# A nanobody against a CBS domain-containing protein

The target was a CBS domain-containing protein from the archaeal phylum Nitrososphaerota, and the binder was a 116-residue nanobody.

Target sequence: MAQIRDIMEKNVITIEHNKTALDAARLISEKDVSFLVIMKNDSPVGVLSESDFVKRLAANDKKASAVIISEIMSSKFRWVEPETELEDAIQKMLNNNIRRLVILDDGKLVGVITQTDLTGFLRDKLLVDKTIQNIQKN

Starting nanobody: EVQLVESGGGLVQAGGSLRLFCAASGFTVGDSIMAWLRQAPGKRREWVALIYRSGAPRYADSVKDRFTISRDNAKNTVSLQMNSLKPEDTAIYFCARFEGPGPLLWGQGTQVTVSS

Predicted structure:
């Protein structure tokens, strides 16, 4: 039974809440990620995704250099603990109509996980189960 | 050319420990699902432990809590730490790579013998 700690991405890309949307866009492009965890000092306070840029910056014809991250970020982000079982994390994504979770260990940012990560893992698990069954038949 | 080479086998007393190593060439272990299998004389080959691309491990019930699989991407190796060994663990141990829907690739194996 897999826990989120076993499959999460530990190299979390972060940025401070008071930087500009332009700074965030450049970081997303440079690191080739689809979202950032937004920090206020040592505390995660939100997430900023590509869709937030579309919805809250570009759709309102705002200049990226003139807008701070906290104005466009999603402050009510969802999170789980590293001990959370895979099935419960999936259910939380479905229940909240979200495709990513932040992983907090006693309030400390330790990882992130996306729906794409989970789908890749589940495909690998199906391959393994099929392959193990074939070995045991022979 | 893809190759897997197992090492670290030997003779050990029951209750002892042994660490197996698998050196991979021609691919990156972190991009693959890697496994250990074993085959005892007169028995079918069975899976022992595996590590998913994500780094998540999985163990057969017979070795759970006694064996630990790990991966070193820098050295391109997979290892199996075997503790609290029993005579039942005596087998040839094979390192294996899962390759899509195709057949497993595995090495020549390394003998582990646990005496009572």
């Amino acid at each position: 039974m897999a826990q989120i700690r076993d499959i999460m991405e530990k190299n979390v890309i972060t940025i401070e809440h008071n930087k500009t949307a332009l700074d965030a866009a450049r970081l997303i492009s440079e690191k080739d990620v689809s979202f950032l965890v937004i920090m206020k000092n040592d505390s995660p306070v939100g997430v900023l995704s590509e869709s937030d840029f579309v919805k809250r910056l570009a759709a309102n014809d705002k200049k990226a250099s003139a807008v701070i991250i906290s104005e466009i970020m999603s402050s009510k982000f969802r999170w789980v603990e590293p001990e959370t079982e895979l099935e419960d994390a999936i259910q939380k994504m479905l229940n909240n109509n979200i495709r990513r979770l932040v992983i907090l260990d006693d309030g400390k940012l330790v990882g992130v996980i996306t729906q794409t990560d989970l789908t890749g893992f589940l495909r690998d698990k199906l391959l393994v189960d099929k392959t193990i069954q074939n070995i045991q038949k022979n | 050319e893809v190759q897997l080479v197992e090492s670290g086998g030997g003779l050990v007393q029951a209750g002892g420990s042994l660490r197996l190593f698998c050196a991979a060439s021609g691919f990156t272990v972190g991009d693959s699902i890697m496994a250990w299998l074993r085959q005892a004389p007169g028995k079918r080959r069975e899976w022992v432990a595996l590590i998913y691309r994500s780094g998540a491990p999985r163990y057969a019930d017979s070795v759970k809590d006694r064996f630990t699989i790990s991966r070193d991407n820098a050295k391109n190796t997979v290892s199996l730490q075997m503790n609290s060994l029993k005579p039942e663990d005596t087998a040839i141990y094979f390192c294996a790579r899962f390759e899509g829907p195709g057949p497993l690739l595995w090495g020549q194996g390394t003998q582990v013998t646990v005496s009572s």

The site lay along the target's C-terminal helical stretch and tail, F121 to N138, and took in A2, D6 and I7 near its N-terminus. Numbering is sequential along each chain and follows no antibody scheme. All structures and binding outcomes here were computed, not measured. Each mutant was built on and compared with the best design so far, called the parent sequence.

## CDR2 and the target's helix

The first mutant combined G55->M in CDR2 with F98->L in CDR3. G55 had only grazed the target's D6, while F98 lay against its V128 and T131. The pair was predicted to be affinity-neutral, and the parent sequence stayed. In a shifted pose, M55 reached the target's F121, D124 and K125, and L98 met T131 and I135. The binder's Y52 lost F121 and K125, so gains and losses may have cancelled.

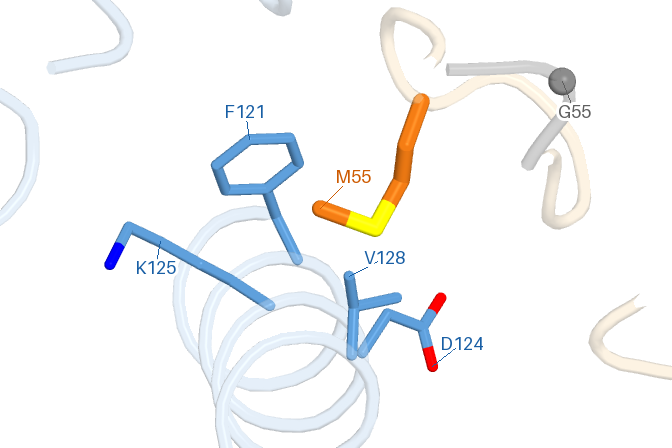
G55->M near the target's F121, D124, K125 and V128, with the old binder laid onto the new pose, the old side chain gray, the new one orange and target residues blue. The close-ups each come from a single predicted structure, whose polar contacts are dashed; the discussion ignores those that don't recur across predictions.

Next came L50->R with R58->K. L50 had rested on the target's V128, and R58 had formed a salt bridge with D129, close to the like-charged K125. This was likely a far poorer binder than the parent sequence. No reliable pose emerged. A charge against a valine could be costly, but neither substitution was tested alone.

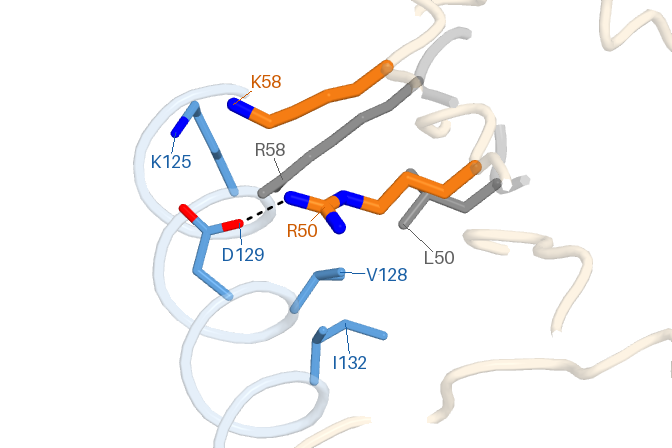
L50->R and R58->K with the target's K125, V128, D129 and I132.

Y52->A removed a ring that had touched the target's F121, D124, K125 and V128. The computed result was much weaker binding. The nanobody could not be placed with confidence, plausibly because a methyl group cannot cover the surface that tyrosine had.

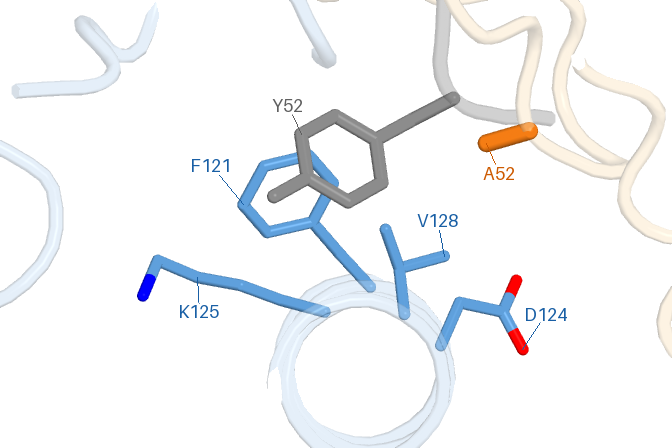
Y52->A with the target's F121, D124, K125 and V128.

## CDR3 and CDR1 along the helix

L104->V shortened a CDR3 side chain that had contacted the target's T131 and I135. This mutant outperformed the parent sequence in predicted binding and replaced it. V104 only brushed T131, but the binder's F98 and framework W106 both gained contact with I135. The smaller residue probably made room for the two rings.

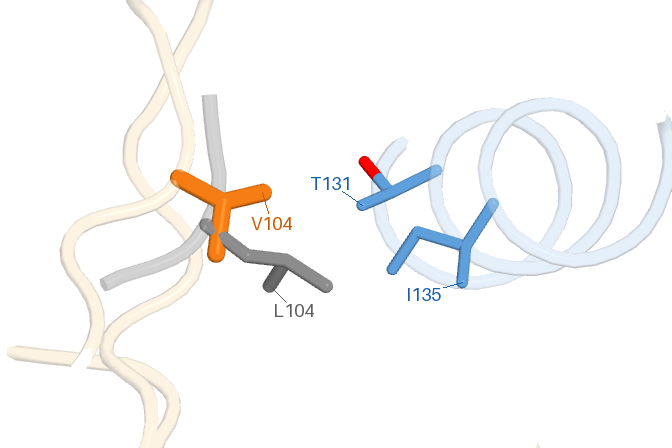
L104->V with the target's T131 and I135.

G102->L altered a CDR3 position with no consistent target contact. Modelled binding was weaker. L102 made no steady contact either, so the interface offered no explanation, although the loop may have needed glycine's backbone freedom.

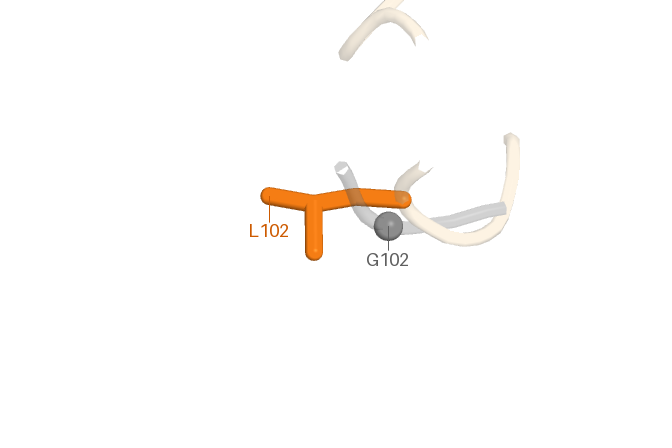
G102->L, with no target residue close enough to be drawn.

I33->M in CDR1 was paired with G100->N in CDR3. I33 had lain against the target's D124 and V128, and G100 had skimmed L127. The change was predicted to be neutral for affinity and was not kept. M33 preserved both contacts, as a flexible hydrophobic residue might, and N100 settled on L127 without evident benefit.

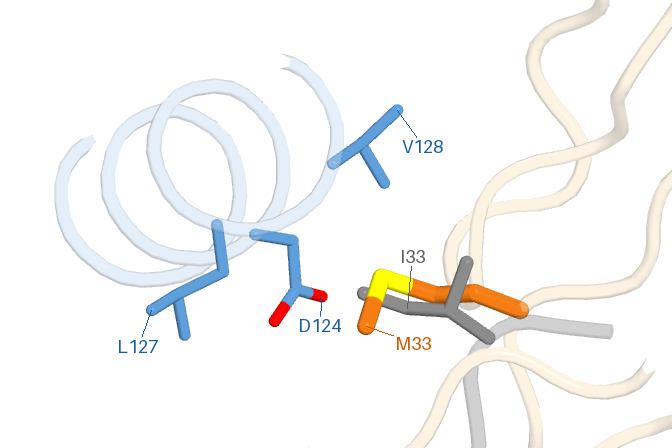
I33->M with the target's D124, L127 and V128.

## The surface around the target's V128

Y52->L put a branched aliphatic side chain where the ring had met the target's F121, D124, K125 and V128. It was likely far inferior to the parent sequence as a binder. No dependable pose was found, suggesting that hydrophobicity alone could not replace tyrosine's shape and reach.

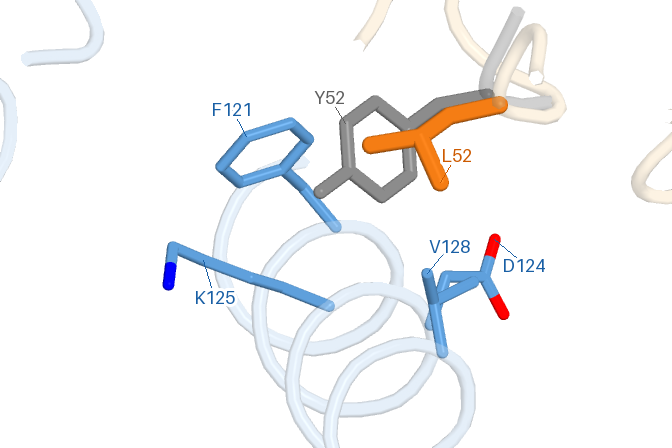
Y52->L with the target's F121, D124, K125 and V128.

I33->D came with F98->L. I33 had touched the target's D124 and V128, and F98 now spanned V128, T131 and I135. The computation gave far weaker binding, with no convincing pose. A carboxylate beside D124 and V128 would face both repulsion and burial. Since F98->L had appeared in a neutral mutant, aspartate was the likelier cause, though both the parent sequence and the accompanying substitution had differed there.

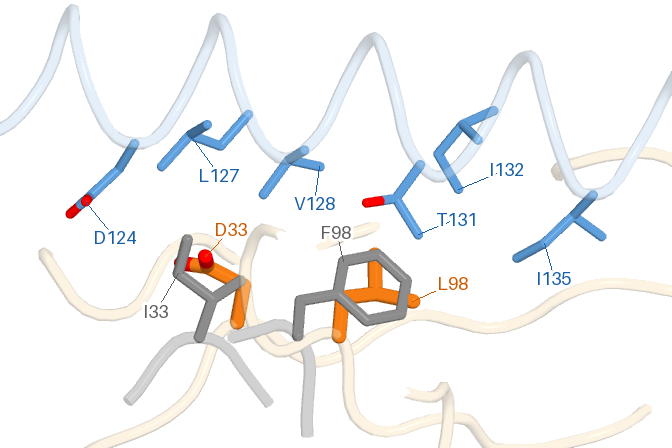
F98->L and I33->D with the target's D124, L127, V128, T131, I132 and I135.

I33->P and Y52->F changed two residues that shared the target's D124 and V128, with Y52 also touching F121 and K125. The mutant badly underperformed the parent sequence in predicted binding, and its placement was unresolved. Proline may have distorted CDR1, or the tyrosine hydroxyl may have mattered. This pair could not separate the two possibilities.

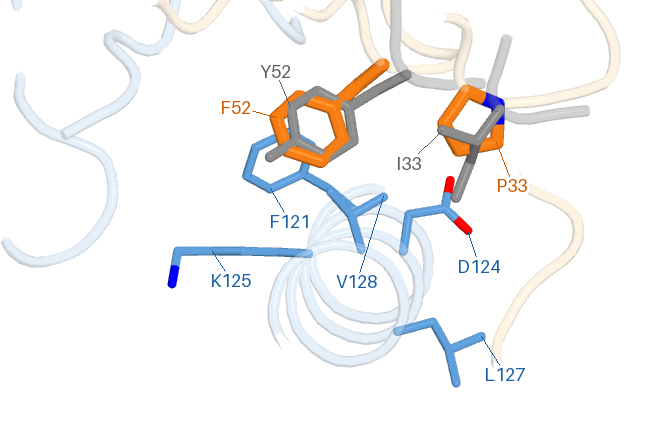
Y52->F and I33->P with the target's F121, D124, K125, L127 and V128.

## CDR3 beside the target's I135

G102->S was combined with V104->L, a return to the starting residue. G102 had no steady contact, and V104 lightly touched the target's T131. Binding was expected to be weaker. S102 stayed clear of the target, while L104 regained T131 and I135, and the binder's F98 and W106 both lost I135. This mirrored L104->V and supported the crowding explanation, though losing glycine may also have contributed.

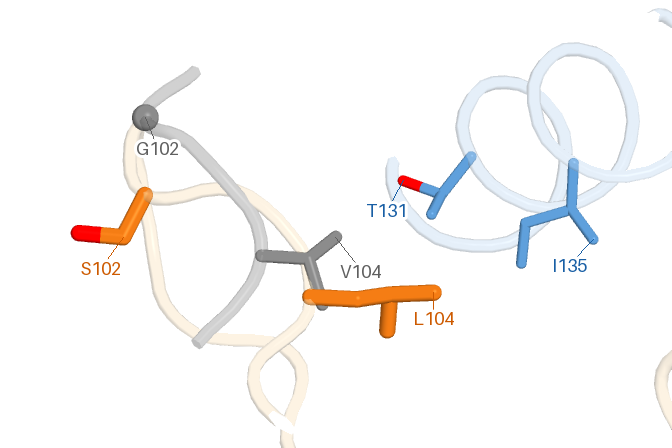
V104->L and G102->S with the target's T131 and I135.

## CDR2 and the patch around the target's F121

V29->I in CDR1 accompanied S54->V in CDR2. V29 had no regular target contact, and S54 sat against the target's I7. The pair was predicted to enhance affinity and became the parent sequence. I29 remained off the interface, while V54 kept I7 and added F121. A nonpolar side chain probably suited these two hydrophobic residues, although an indirect effect of I29 could not be excluded.

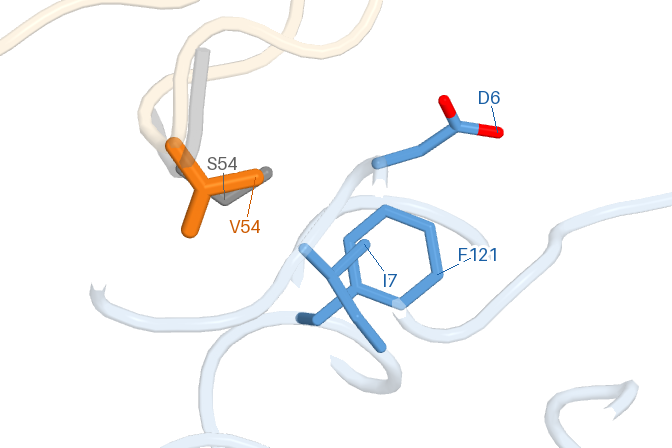
S54->V with the target's D6, I7 and F121.

R53->K and R58->S changed two salt-bridging residues. R53 had paired with the target's D124, near the like-charged R123, and R58 with D129. The mutant was likely on par with the parent sequence, which was retained. K53 kept the bridge and lay against D124, still near R123, while S58 lost steady contact. The D129 bridge therefore seemed dispensable, which pointed toward L50->R as the trouble in the earlier pair.

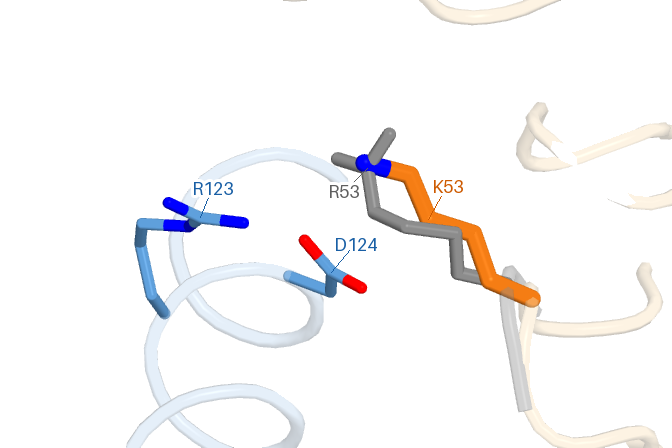
R53->K with the target's R123 and D124.

A56->F was joined by G100->E. A56 had contacted the target's D6, and G100 had just reached L127. The computed outcome was tighter binding, and both substitutions were carried forward. F56 spread across the target's A2, D6 and F121, and E100 leaned on L127. Because N100 had made that contact in a neutral mutant, the ring's wider coverage seemed the likelier source of the gain, but it was not isolated.

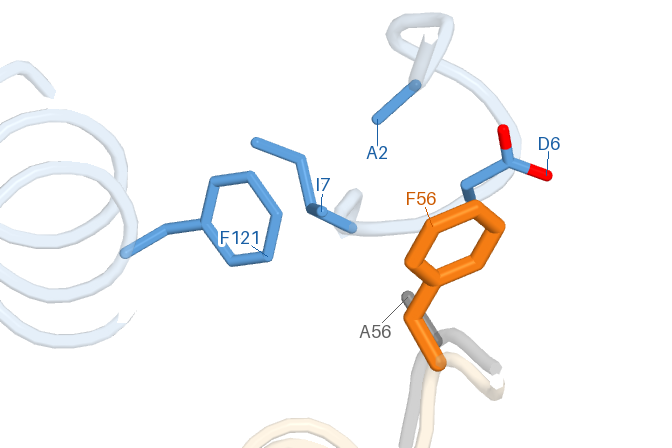
A56->F with the target's A2, D6, I7 and F121.

Y52->Q and F98->M replaced two rings. Y52 had covered the target's F121, D124, K125 and V128, and F98 by now touched V128, T131, I132 and I135. This mutant fell far short of the parent sequence in modelled binding. Q52 touched F121 and D124 and hydrogen-bonded to the F121 backbone, but lost K125 and V128, while M98 kept only T131. The binder's V54 also lost F121, W106 lost I135, and W47 lost a backbone hydrogen bond to Q136. New contacts from its I33, L50 and F56 apparently could not make up for the thinner packing.

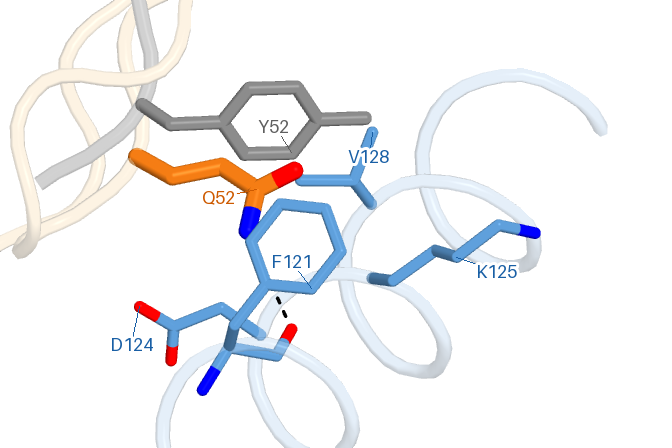
Y52->Q with the target's F121, D124, K125 and V128.

Y52->N placed a short amide where tyrosine had touched the same four target residues. Predicted binding was far weaker, and no trustworthy pose emerged. As with alanine and leucine, the side chain probably could not fill the ring's place.

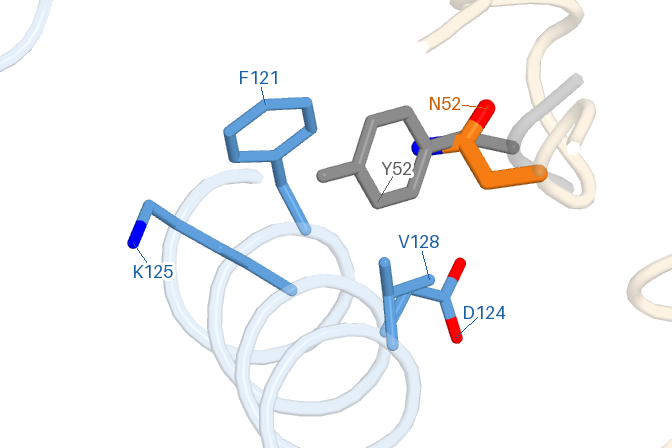
Y52->N with the target's F121, D124, K125 and V128.

V54->L came with F56->L. V54 had rested on the target's F121, and F56 on A2, D6 and F121. The pair was predicted to reduce affinity. L54 only glanced off the target's I7, D117 and F121, and L56 kept D6 and F121 but lost A2. Both leucines were hydrophobic, so the loss probably reflected shape.

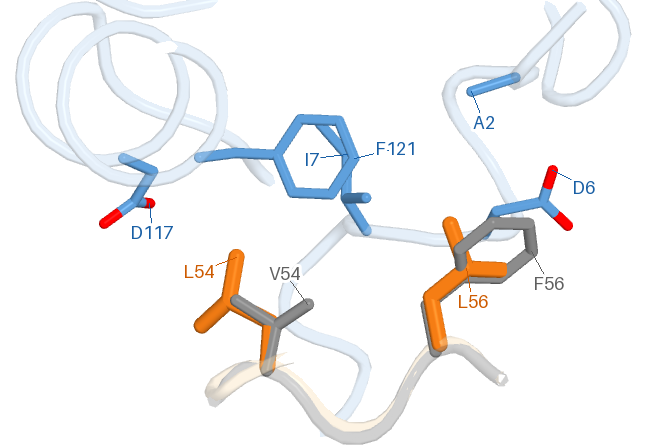
F56->L and V54->L with the target's A2, D6, I7, D117 and F121.

## The whole interface

The best design carried V29->I, S54->V, A56->F, G100->E and L104->V. It was predicted to bind far better than the starting nanobody, although its modelled interface was only moderately confident.

Best design: EVQLVESGGGLVQAGGSLRLFCAASGFTIGDSIMAWLRQAPGKRREWVALIYRVGFPRYADSVKDRFTISRDNAKNTVSLQMNSLKPEDTAIYFCARFEEPGPVLWGQGTQVTVSS

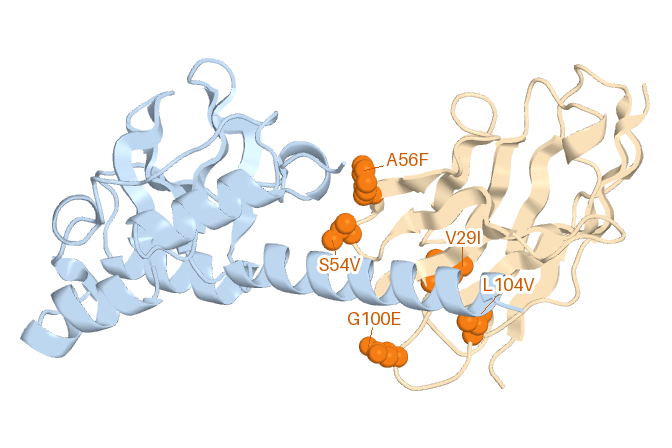
The final complex, with the target pale blue, the binder pale orange and side chains that differ from the start as orange spheres.

The predictions favored close-fitting nonpolar cover along the target's helix. On the binder, that meant tyrosine at 52 across F121 to V128, hydrophobic residues at 33 and 50 against V128, and phenylalanine at 98 reaching from V128 to I135. Valine at 104 appeared to let F98 and W106 meet I135, and V54 with F56 suited the patch around F121. A positive residue at 53 maintained the D124 salt bridge, whereas the bridge from 58 seemed optional. The framework's L37, R44, R45 and W47 met the target from I132 to N138 but were never varied.

The predictions argued most strongly against replacing the binder's Y52 with a nonaromatic residue, and also against leucine at 104 or losing glycine at 102. On evidence from paired substitutions only, they also disfavored aspartate or proline at 33, arginine at 50, and leucines at 54 and 56.